# Side-chain swaps in a nanobody against a DUF6922 domain-containing protein

Target, a DUF6922 domain-containing protein (possibly just one domain): MKTNHTIQDLSPHLFWDVDFATLSFEKSKDQIIYKVLEFGLMKDWNIIKDVYGLETIKNISLELRSLDVVTLAFLSNLFQIDKSNFRCYKLRQSNPSFWNY

Starting nanobody: EVQLLESGGGEVQPGGSLRLSCAASGFTVSSSILSWYRQAPGKQREWVSTITSSGRTGYAESVKGRFTISRDNAKNTLYLQMSSLRAEDTAVYYCAKHVPIDGDPPYEYERYWGQGTLVTVKP

Here is the predicted structure of the unmutated complex.
Amino acid sequence: MKTNHTIQDLSPHLFWDVDFATLSFEKSKDQIIYKVLEFGLMKDWNIIKDVYGLETIKNISLELRSLDVVTLAFLSNLFQIDKSNFRCYKLRQSNPSFWNY
Amino acid sequence: EVQLLESGGGEVQPGGSLRLSCAASGFTVSSSILSWYRQAPGKQREWVSTITSSGRTGYAESVKGRFTISRDNAKNTLYLQMSSLRAEDTAVYYCAKHVPIDGDPPYEYERYWGQGTLVTVKP
């Protein structure tokens, strides 16, 4: 399906650590999904759903090293996947310092 | 060492205003990615607002238009100006610093938390 979204449609606060001109939906997929999941507005979420589809978002989210507990709960409920299957959850359980610092 | 100390919480009437402060030490707020989060009793901690190193800001939909994140580089302090407060804004408010996780991918971040400051909006 053809999309008409451009990178400039995403909220500018998401990409503080990269030159905006170097981003592309195809080459920067993992980074864009991560930033939107953690820092994005509803409009940003709708964009990545349209561009990538839920299956791609799910597969990438499972492998992220860190997600806020609210984000994790949202994804767990949305995808019907227990939180224990997420890499970020497993890392948090094996390293309790993430819980306090 | 990174340290964050929140202050400015207290009791306020609905519709009122309050300004939270987060004094930073061990790093410079002007070059940091900083956020406010909050945790209401019995609920999970939730994102409120972020200010990036370049000064760009983002807000959760529930607070957009009512809360303003800002920083004072001379005082090395992060602020959250809250207005039009509602009972559902009652929570412990935390400031957080986002620090890159070592290794690949280089764009994932961990959070370092302050101790929190309580905001109570009377019913």
């Amino acid at each position: 399906m053809k999309t008409n979204h451009t990178i400039q449609d995403l909220s500018p606060h998401l990409f503080w650590d990269v030159d905006f001109a170097t981003l592309s939906f195809e080459k920067s997929k993992d980074q864009i999904i991560y930033k939107v999941l953690e820092f994005g507005l509803m409009k940003d979420w709708n964009i990545i759903k349209d561009v990538y589809g839920l299956e791609t978002i799910k597969n990438i989210s499972l492998e992220l090293r860190s997600l806020d507990v609210v984000t994790l709960a949202f994804l767990s409920n949305l995808f019907q996947i227990d939180k224990s299957n997420f890499r970020c959850y497993k890392l948090r359980q094996s390293n309790p310092s993430f819980w306090n610092y | 060492e990174v340290q964050l100390l929140e202050s400015g919480g207290g009791e306020v009437q609905p519709g009122g205003s309050l300004r939270l402060s987060c004094a930073a030490s061990g790093f410079t707020v002007s070059s940091s990615i900083l956020s406010w989060y909050r945790q209401a009793p019995g609920k999970q901690r939730e994102w409120v607002s972020t200010i990036t190193s370049s000064g760009r800001t983002g807000y959760a939909e529930s607070v957009k238009g009512r809360f303003t994140i800002s920083r004072d580089n001379a005082k090395n302090t992060l602020y959250l100006q809250m207005s039009s407060l509602r009972a559902e804004d009652t929570a412990v408010y935390y400031c957080a610093k986002h620090v890159p996780i070592d290794g690949d991918p280089p764009y994932e971040y961990e959070r370092y938390w302050g101790q929190g400051t309580l905001v109570t909006v009377k019913p």

The target site combines helical residues (including Pro12, His13, Tyr34, Glu38, Phe39, Phe98 and Trp99) with loop residues (including Trp16, Asp17, Arg65 and Tyr101). Numbering runs sequentially along each chain rather than by an antibody scheme.

All structures and binding outcomes here are predictions, with no measurements behind them. At each step, a script makes swaps in the parent sequence, the best binder so far. The starting nanobody has no reliable modelled placement on the target.

## Glu108 to Met, Glu110 to Ile

What happens when two acids in the binder's CDR3 loop become hydrophobic?

The pair is predicted to be harmful and is dropped. Neither version docks reliably, so contacts cannot say why.

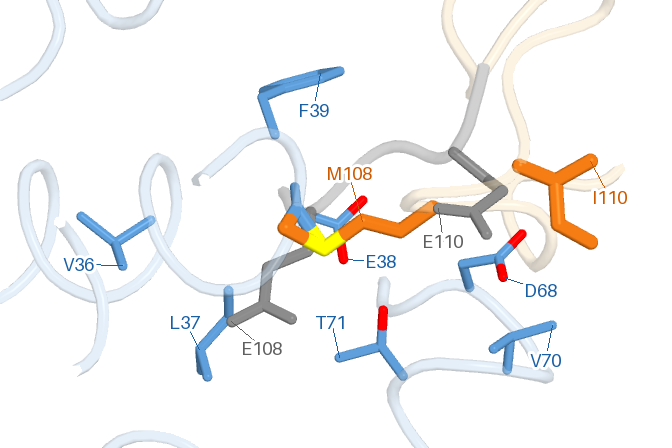
Glu108 to Met and Glu110 to Ile, overlaid near target Glu38, Phe39 and Asp68, with old side chains gray, new ones orange and target residues blue. The close-ups each come from a single predicted structure, whose polar contacts are dashed; the description keeps to bonds found in a majority of the models.

## Tyr59 to Asp, Arg111 to Ile

How does the binder fare with an extra acid in CDR2 and one less positive charge in CDR3?

This too is predicted to be harmful, and the parent sequence stays. There is still no trustworthy interface to interpret.

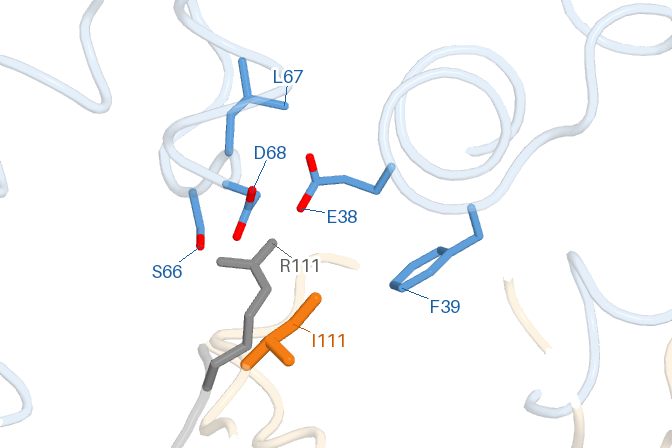
Arg111 to Ile, near target Glu38, Phe39 and Asp68.

## Arg56 to Trp, Glu110 to Phe

What if aromatic rings replace charges in CDR2 and CDR3?

The swaps are predicted to be harmful and are discarded. The placement remains uncertain, leaving the cause unknown.

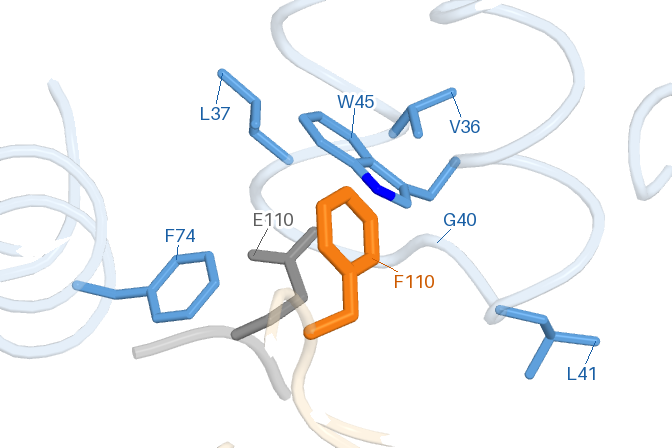
Glu110 to Phe, overlaid near target Leu37, Trp45 and Phe74.

## Gly58 to Tyr, Glu110 to Lys

What follows from adding a ring to CDR2 and reversing a CDR3 charge?

This step is predicted to be very helpful, and both swaps enter the parent sequence. A well-defined complex appears. Binder Tyr58 rests against target Pro12 and His13, while binder Lys110 hydrogen-bonds to the backbone of target Phe98 and lies against Tyr101.

Tyrosine offers a packing surface that glycine lacks, and lysine can donate a hydrogen bond to a backbone carbonyl, unlike charged glutamate. Either or both could explain the gain.

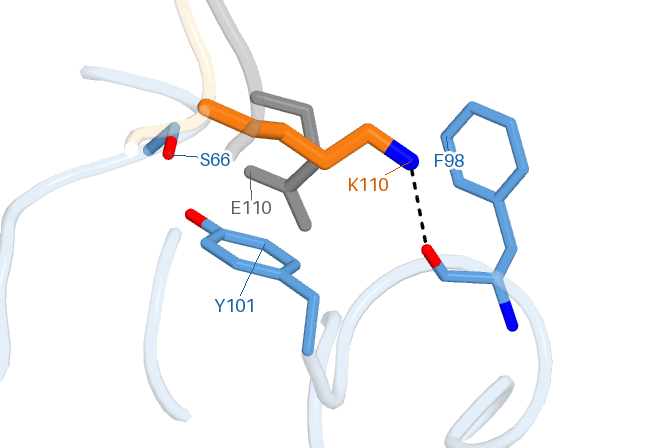
Glu110 to Lys, with target Ser66, Phe98 and Tyr101.

## Tyr58 to Phe, Pro106 to Asp

What if that ring loses its hydroxyl and a CDR3 proline becomes acidic?

The change is predicted to be harmless, with no real gain, so the parent sequence stays. Phe58 still meets target Pro12 and His13, suggesting that the ring suffices for those contacts. Neither residue at binder position 106 steadily touches the target.

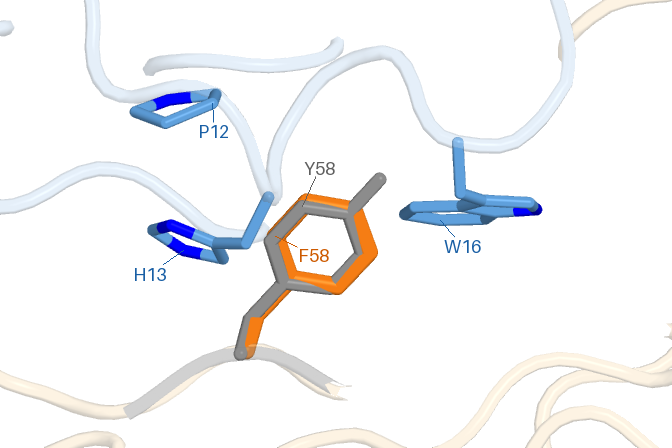
Tyr58 to Phe, with target Pro12, His13 and Trp16.

## Tyr107 to Gln, Glu108 to Met

How do an amide and a flexible hydrophobic chain fare at these CDR3 positions?

Together they are predicted to be harmful, and neither is kept. Tyr107 lies along target Asp30, Gln31 and Tyr34; Gln107 instead touches Asp17 and hydrogen-bonds to Gln31 and, through its backbone, Lys35. Met108 keeps contact with target Tyr34 and Arg65 and adds Leu64 and Ser66, but forfeits glutamate's salt bridge and hydrogen bond to Arg65.

Other contacts shift too, with binder Pro105 and Tyr109 each losing a hydrogen bond. The cost could come from either swap.

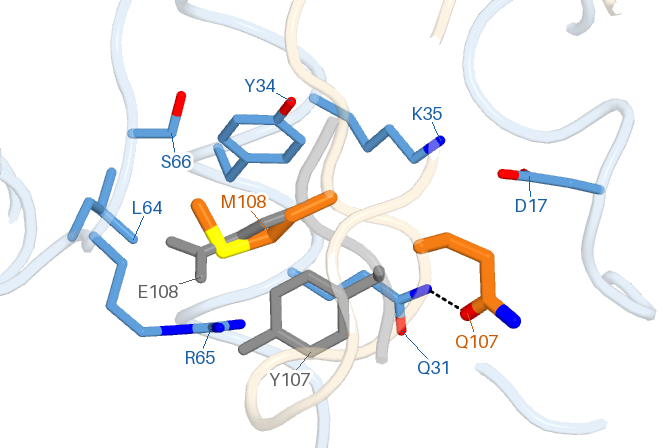
Tyr107 to Gln and Glu108 to Met, with target Asp17, Gln31, Tyr34 and Arg65.

## Lys110 to Val, Arg111 to Glu

What happens when one positive CDR3 charge is removed and its neighbour reversed?

The result is predicted to be very harmful and is set aside. In the parent sequence, Lys110 engages target Phe98 and Tyr101, while Arg111 leans on target Phe39 and makes both a salt bridge to Glu38 and a hydrogen bond to its backbone. The variant no longer docks convincingly. Valine's side chain cannot hydrogen-bond, and the new glutamate may repel target Glu38.

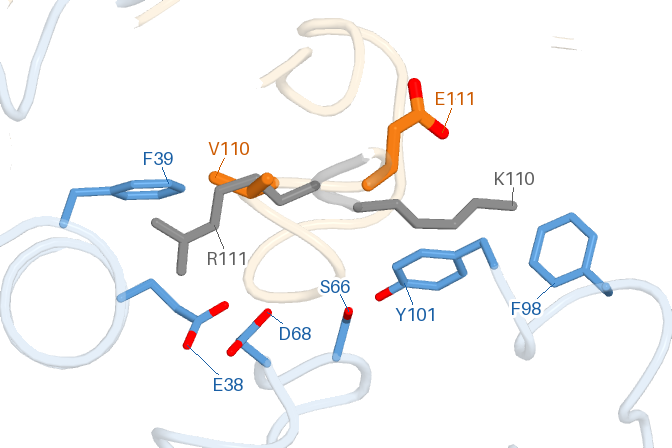
Lys110 to Val and Arg111 to Glu, overlaid near target Glu38, Phe39, Phe98 and Tyr101.

## His98 to Tyr, Glu108 to Phe

How do tyrosine and phenylalanine fare here in CDR3?

They are predicted to be helpful, and both are carried forward. Binder His98 touches only target Phe39, whereas the larger Tyr98 also reaches Trp16. Phe108 trades glutamate's polar bonds for packing across target Tyr34, Leu64, Arg65 and Ser66.

Broader packing may outweigh the backbone hydrogen bonds to target Arg65 that binder Ile101, Asp102 and Pro105 lose. However, Met108 reaches the same residues in a losing pair, so those contacts alone guarantee nothing.

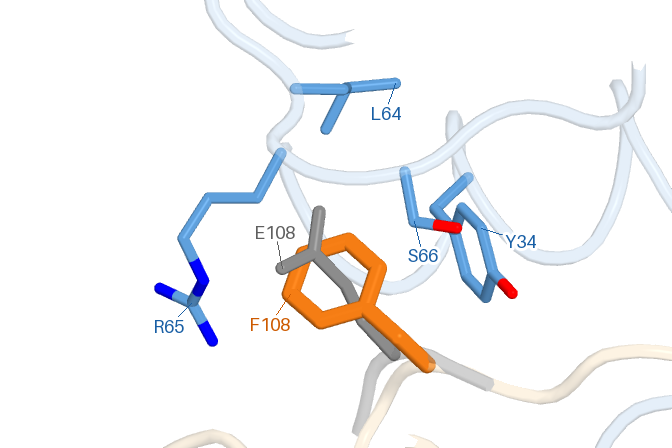
Glu108 to Phe, with target Tyr34, Leu64, Arg65 and Ser66.

## Val99 to Thr, Gly103 to Asp

What does extra polarity do at these CDR3 positions?

It is predicted to be harmless but no improvement, leaving the parent sequence unchanged. Neither position holds a lasting target contact before or after. Gains elsewhere, including a salt bridge from binder Arg111 to target Glu38, bring no overall advantage.

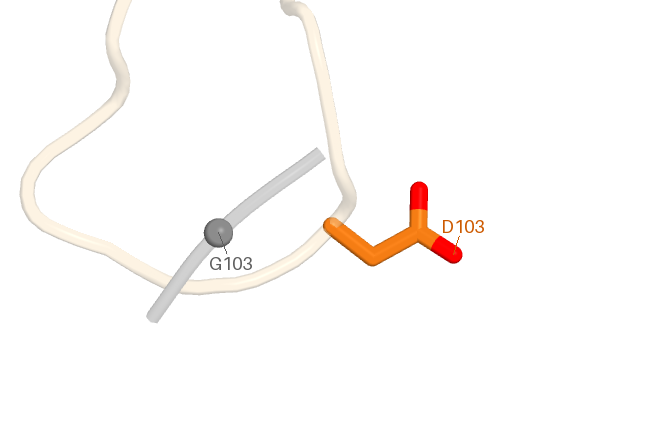
Gly103 to Asp in overlay, with no target residue close enough to draw.

## Ile33 to Val, Pro106 to Asp

What if a shorter CDR1 side chain accompanies aspartate at 106?

This combination is predicted to be very helpful and becomes the parent sequence. Val33 sits against target Trp16 as isoleucine does, and Asp106 only grazes target Arg65, where proline has no steady contact. Meanwhile, binder Ile101, Asp102 and Pro105 regain their backbone hydrogen bonds to Arg65.

Replacing proline may let the loop settle around that arginine. Yet Asp106 brings no gain in its earlier pairing with Phe58, so it cannot take sole credit.

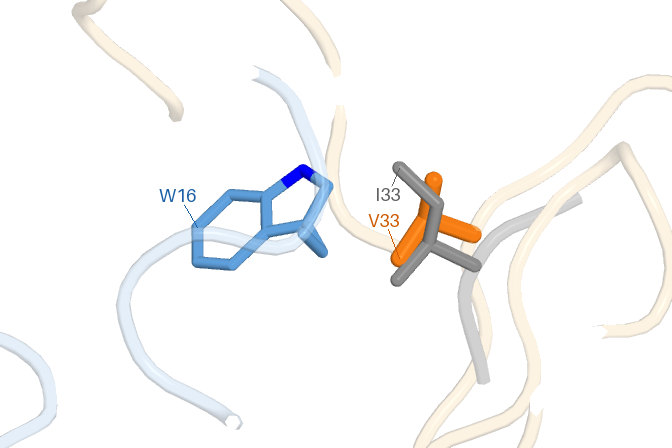
Ile33 to Val, with target Trp16.

## Pro105 to Ala, Lys110 to Thr

What comes of replacing the neighbouring proline and shortening residue 110?

These swaps are predicted to be very harmful and are dropped. Pro105's backbone bond to target Arg65 disappears, as does Lys110's packing, which now spans target Trp99, Asn100 and Tyr101. Neither replacement finds a steady partner, and binder Ile101 also loses its bond to Arg65. Proline may shape the loop, and threonine probably lacks lysine's reach.

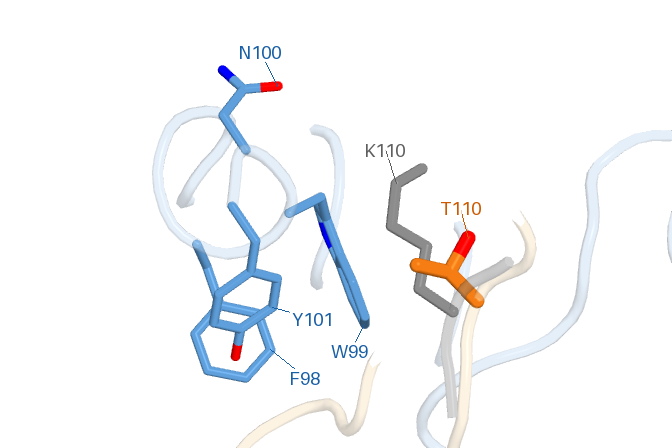
Lys110 to Thr, with target Phe98, Trp99, Asn100 and Tyr101.

## Ile101 to Phe, Tyr112 to Phe

How does CDR3 respond to two more phenylalanines?

The step is predicted to be very harmful, so the parent sequence stands. Ile101 nestles against target Phe98 and Trp99 while its backbone bonds to Arg65; Tyr112 only brushes target Tyr101. The variant has no dependable placement. A ring may fit poorly at binder position 101, though the lost hydroxyl at 112 could also matter.

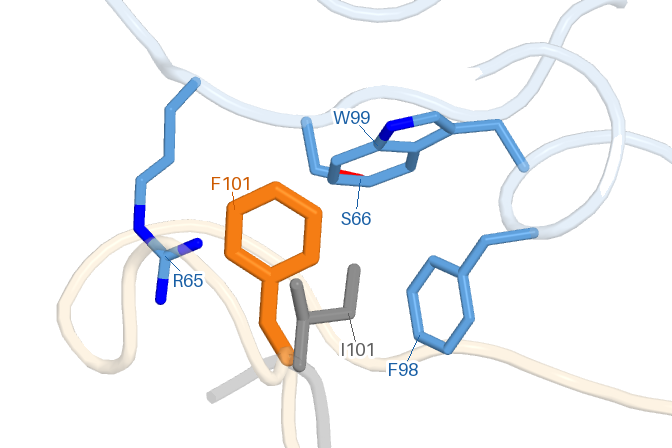
Ile101 to Phe, overlaid near target Arg65, Phe98 and Trp99.

## Tyr58 to Phe, Pro105 to His

What if phenylalanine at 58 is paired with histidine at 105?

The pair is predicted to be harmful and is not retained. Tyr58 now reaches target Trp16 as well as Pro12 and His13, but Phe58 misses Trp16. His105 merely skims target Arg65, without proline's backbone hydrogen bond. Either loss could contribute.

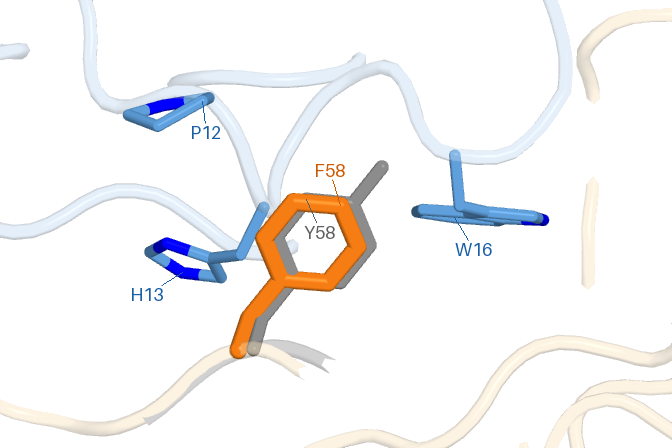
Tyr58 to Phe, beside target Pro12, His13 and Trp16.

## Gly103 to Ala, Tyr107 to Phe

What is the effect of adding a methyl group and removing a hydroxyl?

It is predicted to be very harmful, and both swaps are discarded. In the current parent sequence, Gly103's backbone bonds to target Arg65, and Tyr107 covers target Asp30, Gln31 and Tyr34. The variant cannot be placed reliably. Glycine may permit a turn that alanine resists, or the hydroxyl may suit that partly polar patch.

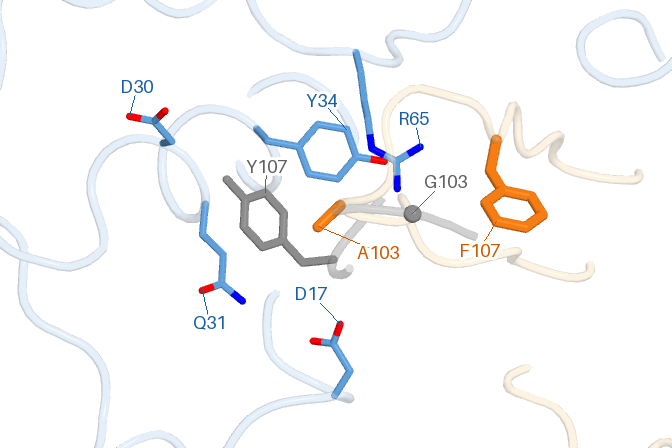
Gly103 to Ala and Tyr107 to Phe, overlaid near target Asp30, Gln31, Tyr34 and Arg65.

## Ile101 to Arg, Tyr107 to Gly

What happens with a charge at 101 and no side chain at 107?

This variant's swaps are predicted to be very harmful and go no further. Its docking becomes uncertain. Glycine cannot reproduce tyrosine's packing on target Asp30, Gln31 and Tyr34. Arginine may suit target Phe98 and Trp99 less well than isoleucine, and could repel target Arg65.

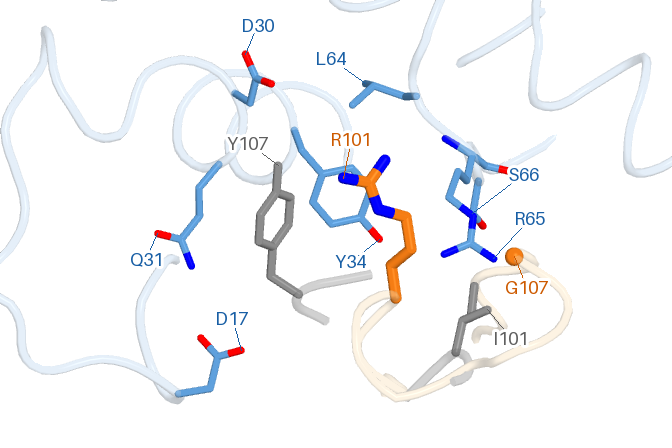
Ile101 to Arg and Tyr107 to Gly, with target Asp30, Gln31, Tyr34 and Arg65.

## Tyr58 to Phe, Tyr98 to His

What if Phe58 accompanies a return to histidine at binder position 98?

Together they are predicted to be very harmful, and the parent sequence stays. Phe58 keeps target Pro12 and His13, and His98 keeps target Phe39, but both lose Trp16. Enclosing this tryptophan therefore seems important, although neither swap is tested alone.

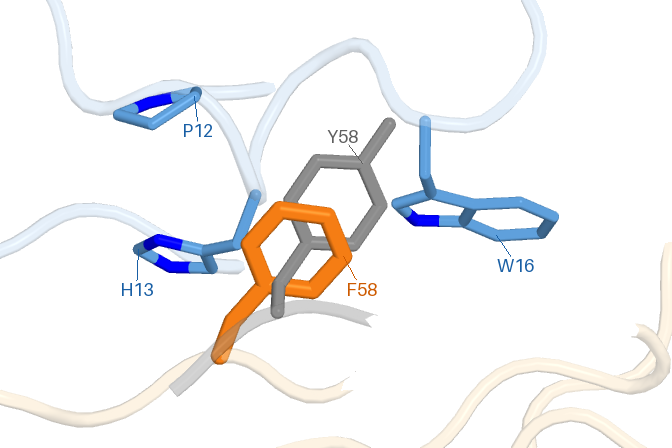
Tyr58 to Phe, near target Pro12, His13 and Trp16.

## The resulting nanobody

The best design carries Ile33 to Val, Gly58 to Tyr, His98 to Tyr, Pro106 to Asp, Glu108 to Phe and Glu110 to Lys. It is predicted to be far better than the start, with a confidently modelled interface.

Its sequence: EVQLLESGGGEVQPGGSLRLSCAASGFTVSSSVLSWYRQAPGKQREWVSTITSSGRTYYAESVKGRFTISRDNAKNTLYLQMSSLRAEDTAVYYCAKYVPIDGDPDYFYKRYWGQGTLVTVKP

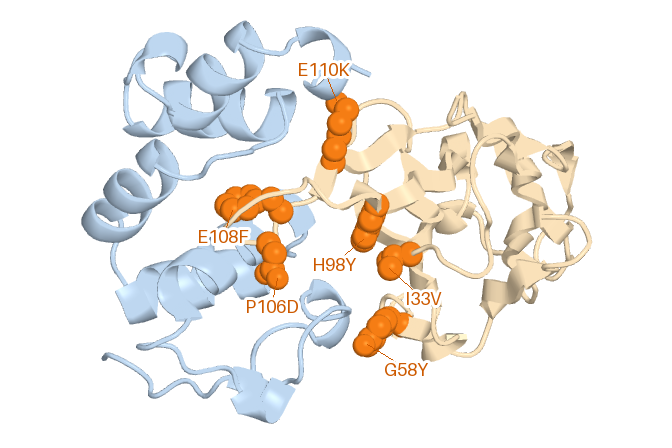
The final complex, with the target pale blue, the binder pale orange and side chains that differ from the start as orange spheres.

## What this target wants

The predictions favor surrounding target Trp16 with binder Tyr58, Tyr98, Tyr109 and a small hydrophobic Val33. Binder Arg56 hydrogen-bonds to that tryptophan's backbone, and framework Trp47 joins Tyr58 against target His13.

They also favor a CDR3 whose backbone bonds to target Arg65 through Ile101, Asp102, Gly103 and Pro105, followed by Asp106. The rings of binder Tyr107 and Phe108 then meet target Tyr34. Long, positive side chains complete the interface: Lys110 along target Trp99 to Tyr101, and Arg111 at target Glu38 and Phe39.

Since every swap comes paired, the cautions for individual binder positions are inferences. The predictions argue against giving up contact with target Trp16, putting a ring or positive charge at 101, replacing Gly103, Pro105 or Tyr107 in the final loop, shortening Lys110, or making 111 acidic.